Scientist: The target is the histidine utilization repressor from Alphaproteobacteria.

Target sequence: MTLSLHERIRTDIETGILSGKLAPDQRIPVEHELMEVYGCSRMTVNKALSALVAAGLIDRRKRAGSFVARPKVDSMVLDVPDLAAEVAKRGGVYGYRLLIRKVRAPDRDKGEEQALAGTGKLLQIDGIHLADGVPLAVERRLISLAAVPAIEEIDPEVESPGGWLLRHVPWTEAETRISAVPAEGETATLLGVGPTTPCLLVERQTWRGKERITSVQQYFLGDQYSLVARFGHGVPAK

Starting binder: MIIRREILILERYNKKTGITTILHIEAEEDEDGKKTYYIDQYIRKDGEIEPVSPEVKTDEEEVLFNIKEFIAESLEEKKKK

This is the structural model for those sequences.
């Protein structure tokens, strides 16, 4: 089956970006050049470029043209906490304990896992964040290997998976849910607290266009989240 | 054109009334990097969700204030059982 011209243009540029031949901040050929290479109308080129913008792969800059996108590392509303930095600010010593790191198929009974996995498998990374050896948060993370195959090479004990994703994977949509819940079962045990101890459950999902990237659940002891959370532009939460 | 969107949903359950208060925030970023914020509230009781207020366009400062207050109230409610 032959792709349409706009789909071919989009796919060629996407492949160049994902292979590294087109680097972040590199200028995309101007419309007239693309029209010549592909033998197509300006409308066709614009349709392809608009799709790449919507997918977060290129950015349009006024009067300068289109450029390969830089991954965006900052949140628009509530920043992803840099727990190591926040613990250090308080004079503590950050620690991390890896619990699970495995590649697996999505759970057949969980539609959200199937949607995240797409055509591939999931990388599960569960761990405990600690301040001075005391559990601060339990994190359970799933990452789409179809969307982000490079994540398999990361050592979560060296570099936070969430941080790595923000630095290397463009995103266009995120949803975060926050609620107060009692610590229960394994989570209470891992946090070293009794059942019913209040926690903030933070659940976040992230997309690149229509493609899901990652899903994470973090259980913070209630009084710890306000000390480590950051709100837009790096302002600490109270 | 909107190039990024972030949705934040905060929930607080009141055990005496059986009502969950939901604070819903949406942020959108356009091609020029301009951010626009929207805030609204809902309640949920017995599985039914009702709006408490219409959606309001606002700014980052108002959003951050509401988030901080909501989290503080949520933790206070959980401590009371």
């Amino acid at each position: 089956m032959t792709l349409s011209l706009h789909e071919r243009i989009r796919t060629d540029i996407e492949t160049g970006i994902l292979s590294g031949k087109l680097a972040p901040d590199q200028r995309i050929p101007v419309e007239h050049e693309l029209m010549e290479v592909y033998g197509c109308s300006r409308m066709t080129v614009n349709k392809a470029l608009s799709a790449l913008v919507a997918a977060g792969l290129i950015d349009r800059r006024k009067r300068a043209g289109s450029f390969v996108a830089r991954p965006k590392v900052d949140s628009m509303v509530l920043d992803v906490p840099d727990l190591a930095a926040e613990v250090a600010k308080r004079g503590g010593v950050y620690g991390y304990r890896l619990l699970i790191r495995k590649v697996r198929a999505p759970d057949r009974d969980k539609g959200e896992e199937q949607a995240l996995a797409g055509t591939g498998k999931l990388l599960q990374i569960d761990g405990i964040h600690l301040a001075d050896g005391v559990p601060l948060a339990v994190e359970r993370r799933l990452i789409s290997l179809a969307a982000v195959p490079a994540i398999e090479e990361i050592d979560p004990e060296v570099e936070s998976p969430g941080g790595w994703l923000l630095r290397h994977v463009p995103w266009t949509e995120a949803e975060t849910r926050i609620s107060a819940v009692p610590a229960e079962g394994e989570t209470a045990t891992l946090l070293g607290v009794g059942p019913t101890t209040p926690c903030l459950l933070v659940e976040r999902q992230t997309w690149r266009g229509k493609e899901r990237i990652t899903s994470v659940q973090q259980y913070f002891l209630g009084d710890q989240y306000s000390l480590v959370a950051r709100f837009g532009h790096g302002v600490p939460a109270k | 054109m909107i190039i990024r969107r972030e949705i934040l949903i905060l929930e607080r359950y009141n055990k005496k009334t059986g009502i969950t208060t939901i604070l819903h925030i949406e942020a959108e970023e356009d091609e020029d990097g301009k951010k626009t914020y929207y805030i609204d509230q809902y309640i949920r009781k017995d599985g039914e969700i009702e709006p408490v207020s219409p959606e309001v366009k606002t700014d980052e400062e108002e959003v951050l204030f509401n988030i901080k207050e909501f989290i503080a109230e949520s933790l206070e409610e959980k401590k009371k059982k």

Colleague: Every structure and binding outcome here is a computed prediction, with nothing measured.

Scientist: What does E to D at position 6 of the binder do?

Colleague: It is predicted to be tolerated, leaving the starting design as the current lead. On the binder's first strand, the shorter D6 loses the salt bridge to target R204 but keeps hydrogen bonds to S75 and the backbone of M76 and V77. That salt bridge seems dispensable.

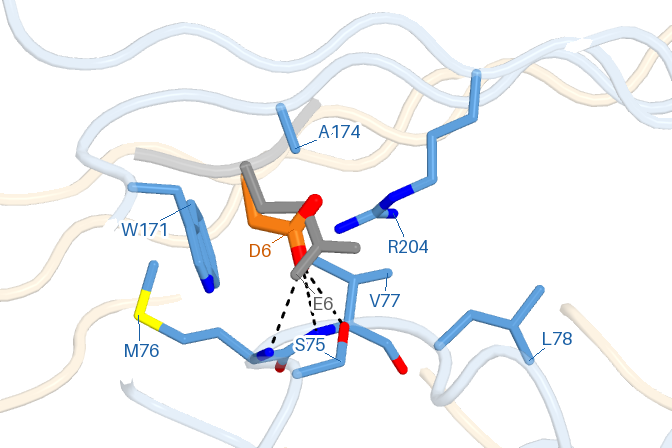
E to D at position 6 near target S75, M76, V77 and R204, with the old side chain gray, the new one orange and target residues blue. Dashes in these pictures mark polar contacts in a single prediction; the discussion ignores those that don't recur across predictions.

Scientist: What about I to V at position 3, with E to R at positions 6 and 29?

Colleague: That combination is predicted to be highly damaging. No reliable bound arrangement emerges, so the new contacts are unknown. Binder I3 only grazes the target, but E6 and E29 pair with target R204 and K72. Reversing both charges could cause repulsion, though no substitution is tested alone.

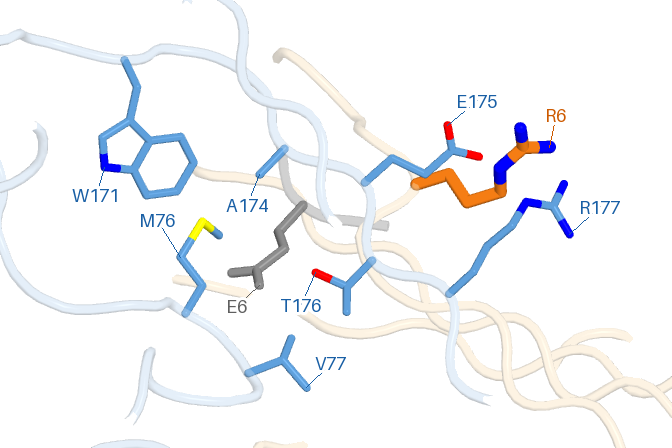
E to R at position 6, overlaid on the earlier pose, near target M76, V77 and W171.

Scientist: And R to L at position 4, with E to K at position 11?

Colleague: The pair is predicted to be damaging. Binder L4 keeps the packing of R4 while removing a positive charge near target K72. K11, however, replaces a salt bridge to target R177 with neighboring like charges, a plausible cause. Binder E6 also loses its bridge to R204.

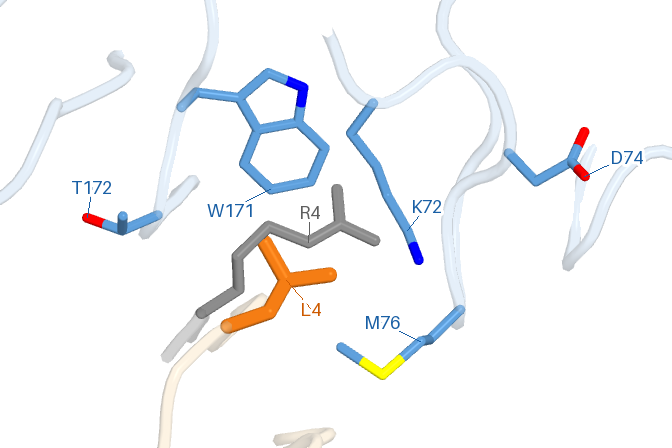
R to L at position 4, beside target K72, M76, W171 and T172.

Scientist: Suppose the second strand takes I to S at position 25 and E to L at position 28.

Colleague: This design is predicted to be advantageous and becomes the current lead, carrying both substitutions forward. Binder S25 gives up a faint contact with target V77, and position 28 only brushes M76 either way. Binder I71 newly meets target I178, but the contacts don't clearly explain the gain.

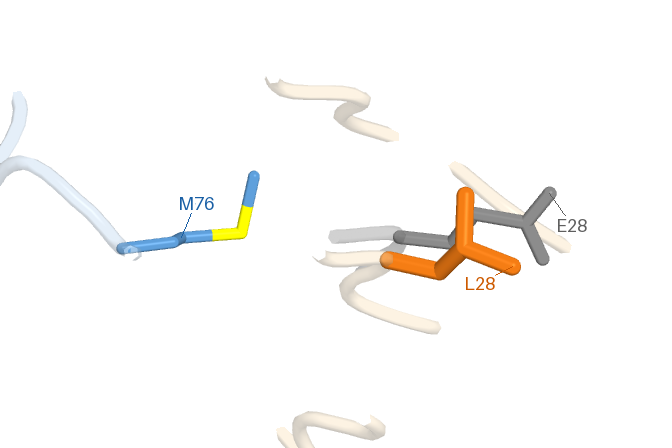
E to L at position 28, near target M76.

Scientist: How do L to N at position 64 and L to W at position 75 fare?

Colleague: They are predicted to be damaging together. On the binder's helix, position 64 makes only light contact before and after. W75 keeps target G222 and adds Y225, but binder I71 loses target I178 and L200. The bulky ring may keep the helix from settling.

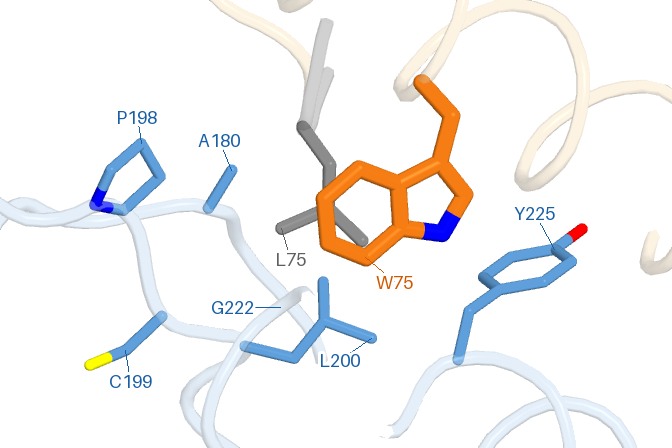
L to W at position 75, among target L200, G222 and Y225.

Scientist: What happens with K to L at position 78?

Colleague: This substitution is predicted to be advantageous, and it joins the current lead. Binder K78 rests against target A180 and P198; leucine keeps both and adds V181 and P182. That nonpolar patch probably suits a branched hydrocarbon better than a charged side chain.

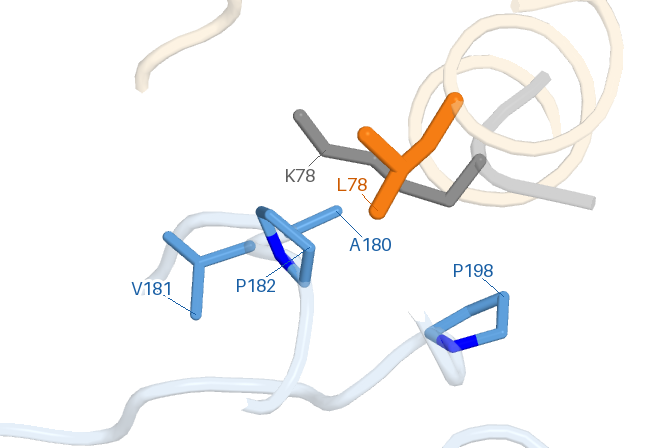
K to L at position 78, against target A180, V181, P182 and P198.

Scientist: And L to D at position 75?

Colleague: It is predicted to be severely damaging. In the current lead, binder L75 lies against target A180, L200 and G222. Aspartate loses these and touches Y225 instead, while binder I71 also loses L200. A short, charged group is probably costly on this greasy surface.

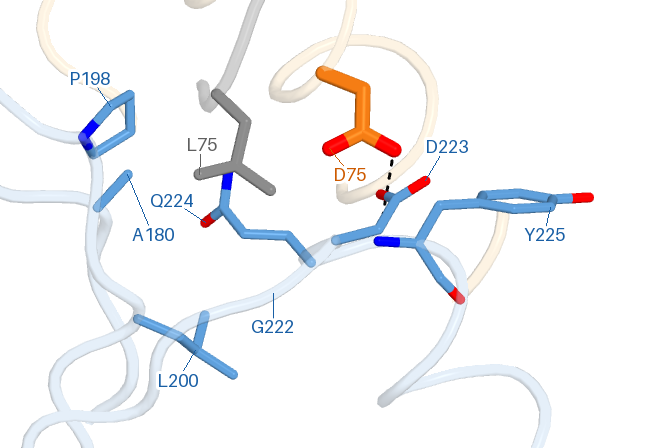
L to D at position 75, near target A180, L200, G222 and Y225.

Scientist: What about L to I at position 10?

Colleague: That is predicted to be tolerated, with the current lead unchanged. Binder I10 sits more snugly against target I178 than leucine does, to no clear benefit. Either hydrophobic shape appears to serve.

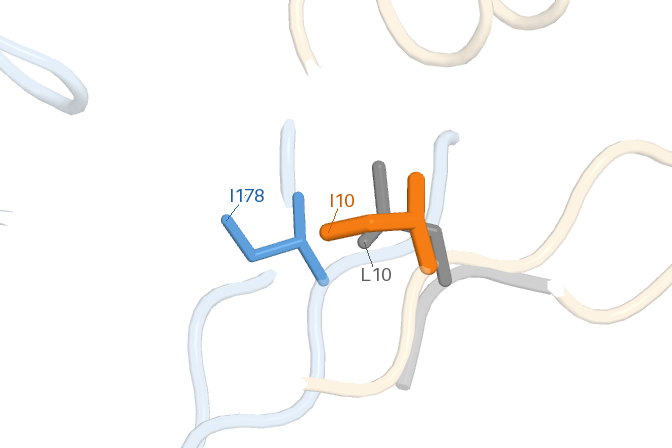
L to I at position 10, beside target I178.

Scientist: How does L to E at position 75 compare with the current lead?

Colleague: Glutamate is predicted to be damaging, though less so than aspartate. It too trades target A180, L200 and G222 for Y225, and binder L78 slips off target V181 and P182. Its longer chain may let the charge escape the nonpolar surface more easily.

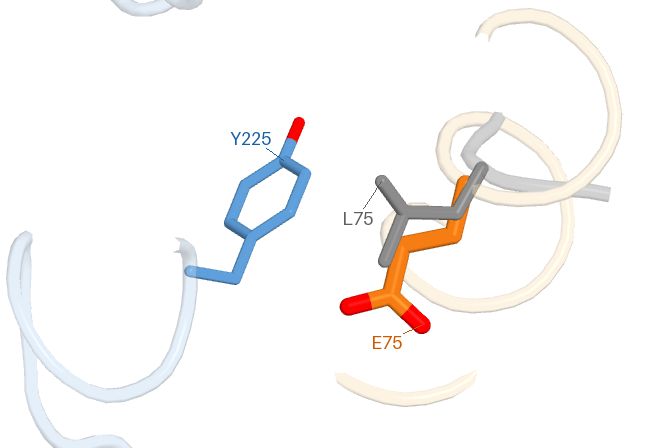
L to E at position 75, with the old binder overlaid on the new pose, near target Y225.

Scientist: Consider L to V at position 8, K to V at position 35 and E to K at position 60.

Colleague: The set is predicted to be advantageous, so all three enter the current lead. Binder V8 keeps target L78 and exchanges T176 and I178 for V77. V35 touches target M76, as the lysine does. Binder E60 only skims M76, whereas K60 lies along M76 and V77 and forms a salt bridge with target D79. That charge pairing is a plausible contributor, but the credit can't be separated.

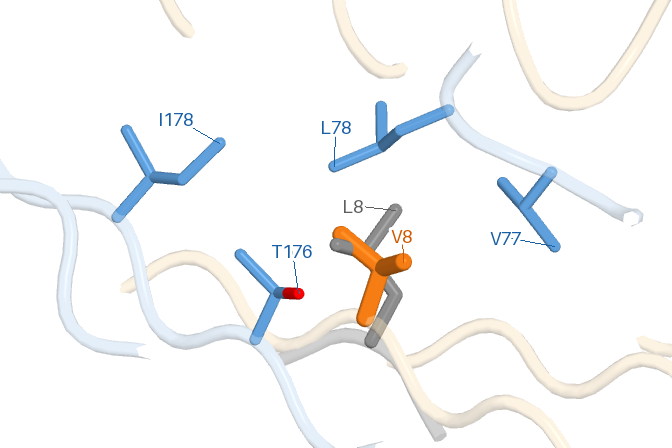
L to V at position 8, near target V77, L78, T176 and I178.

Scientist: What of I to Q at position 71, L to Y at position 75 and L to V at position 78?

Colleague: This design is predicted to be damaging. Binder Q71 keeps target L200 but loses I178 and Y225. Y75 keeps G222 and swaps A180 and L200 for P198, while V78 retains its partners. Poorer hydrophobic packing at 71 and 75 may be responsible.

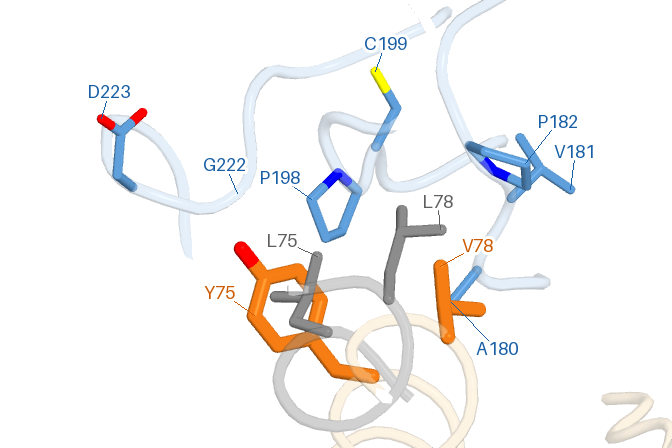
L to Y at position 75 and L to V at position 78, near target A180, P182, P198 and G222.

Scientist: And Y to N at position 37?

Colleague: It is predicted to be tolerated, and the current lead stays. From the binder's third strand, Y37 touches target M76 and hydrogen-bonds to its backbone, whereas N37 hardly reaches M76 or V77. The tyrosine's contacts therefore look optional.

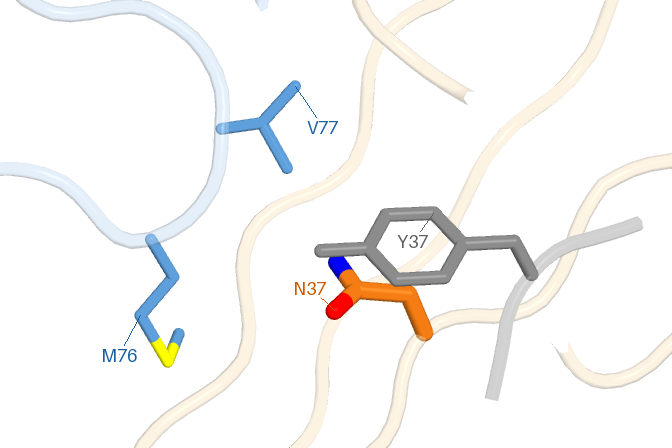
Y to N at position 37, near target M76 and V77.

Scientist: What about I to V at position 7, I to L at position 71 and K to Q at position 81?

Colleague: Together they are predicted to be neutral and aren't carried forward. Binder V7 loses contact with target E175 but keeps its backbone hydrogen bonds to A174 and T176, which probably matter more. L71 retains only target I178, and position 81 has no lasting contact either way.

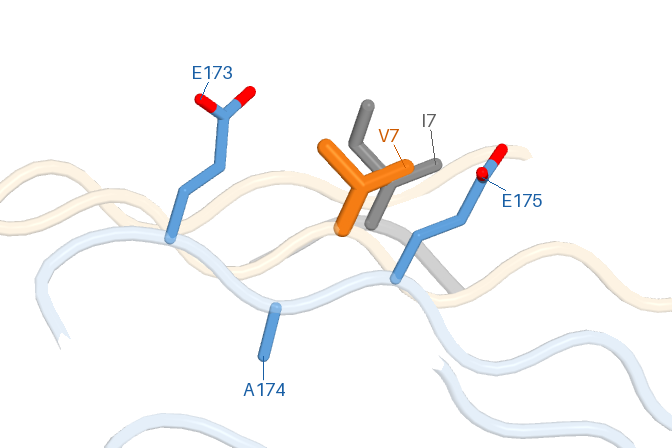
I to V at position 7, alongside target E173, A174 and E175.

Scientist: How about R to I at position 4, with L to N at position 75?

Colleague: That pair is predicted to be damaging. Binder I4 preserves the packing against target K72, M76, W171 and T172. Polar N75 loses A180 and scarcely reaches L200 and G222. Given the other results at 75, it is the likelier cause, although position 4 is never changed alone.

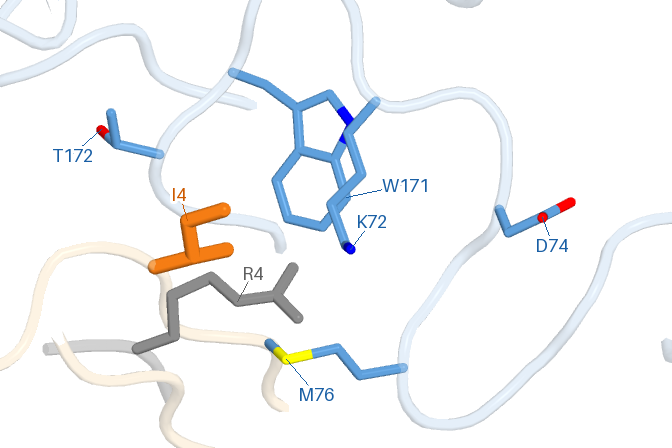
R to I at position 4, beside target K72, M76, W171 and T172.

Scientist: And I to L at position 67?

Colleague: The substitution is predicted to be tolerated, without displacing the current lead. Either side chain leans on target F231, suggesting that the ring accepts both aliphatic shapes.

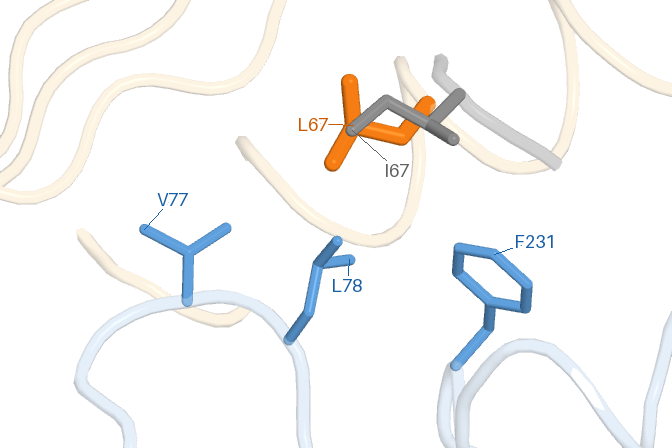
I to L at position 67, near target V77, L78 and F231.

Scientist: Which design is best overall?

Colleague: The one combining binder V8, S25, L28, V35, K60 and L78. It is predicted to bind far better than the start, with a confidently modelled interface.

Its sequence is: MIIRREIVILERYNKKTGITTILHSEALEDEDGKVTYYIDQYIRKDGEIEPVSPEVKTDKEEVLFNIKEFIAESLEELKKK

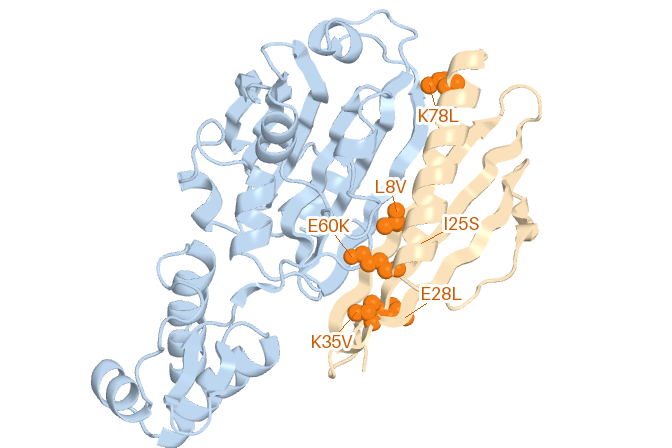
The final complex, with the target pale blue, the binder pale orange and side chains differing from the start as orange spheres.

Scientist: So what does this target want from a binder?

Colleague: The predictions favor a strand and a helix working together. Binder positions 5, 7, 9 and 11 pair through their backbones with the target strand from T172 to I178. On the helix, aliphatic side chains suit position 67 against target F231, 71 against I178 and L200, and 78 against the patch around P182 and P198. Leucine looks especially important at 75, where every design with a charged, polar or aromatic replacement fares worse.

The predictions also favor complementary charges, with acids at binder 6, 11 and 29 and lysine at 60, though that evidence comes from combined substitutions. Binder positions 10 and 37 allow some freedom. The main things to avoid are charge at 75 and, less certainly, basic residues facing target K72, R177 or R204 from positions 29, 11 or 6.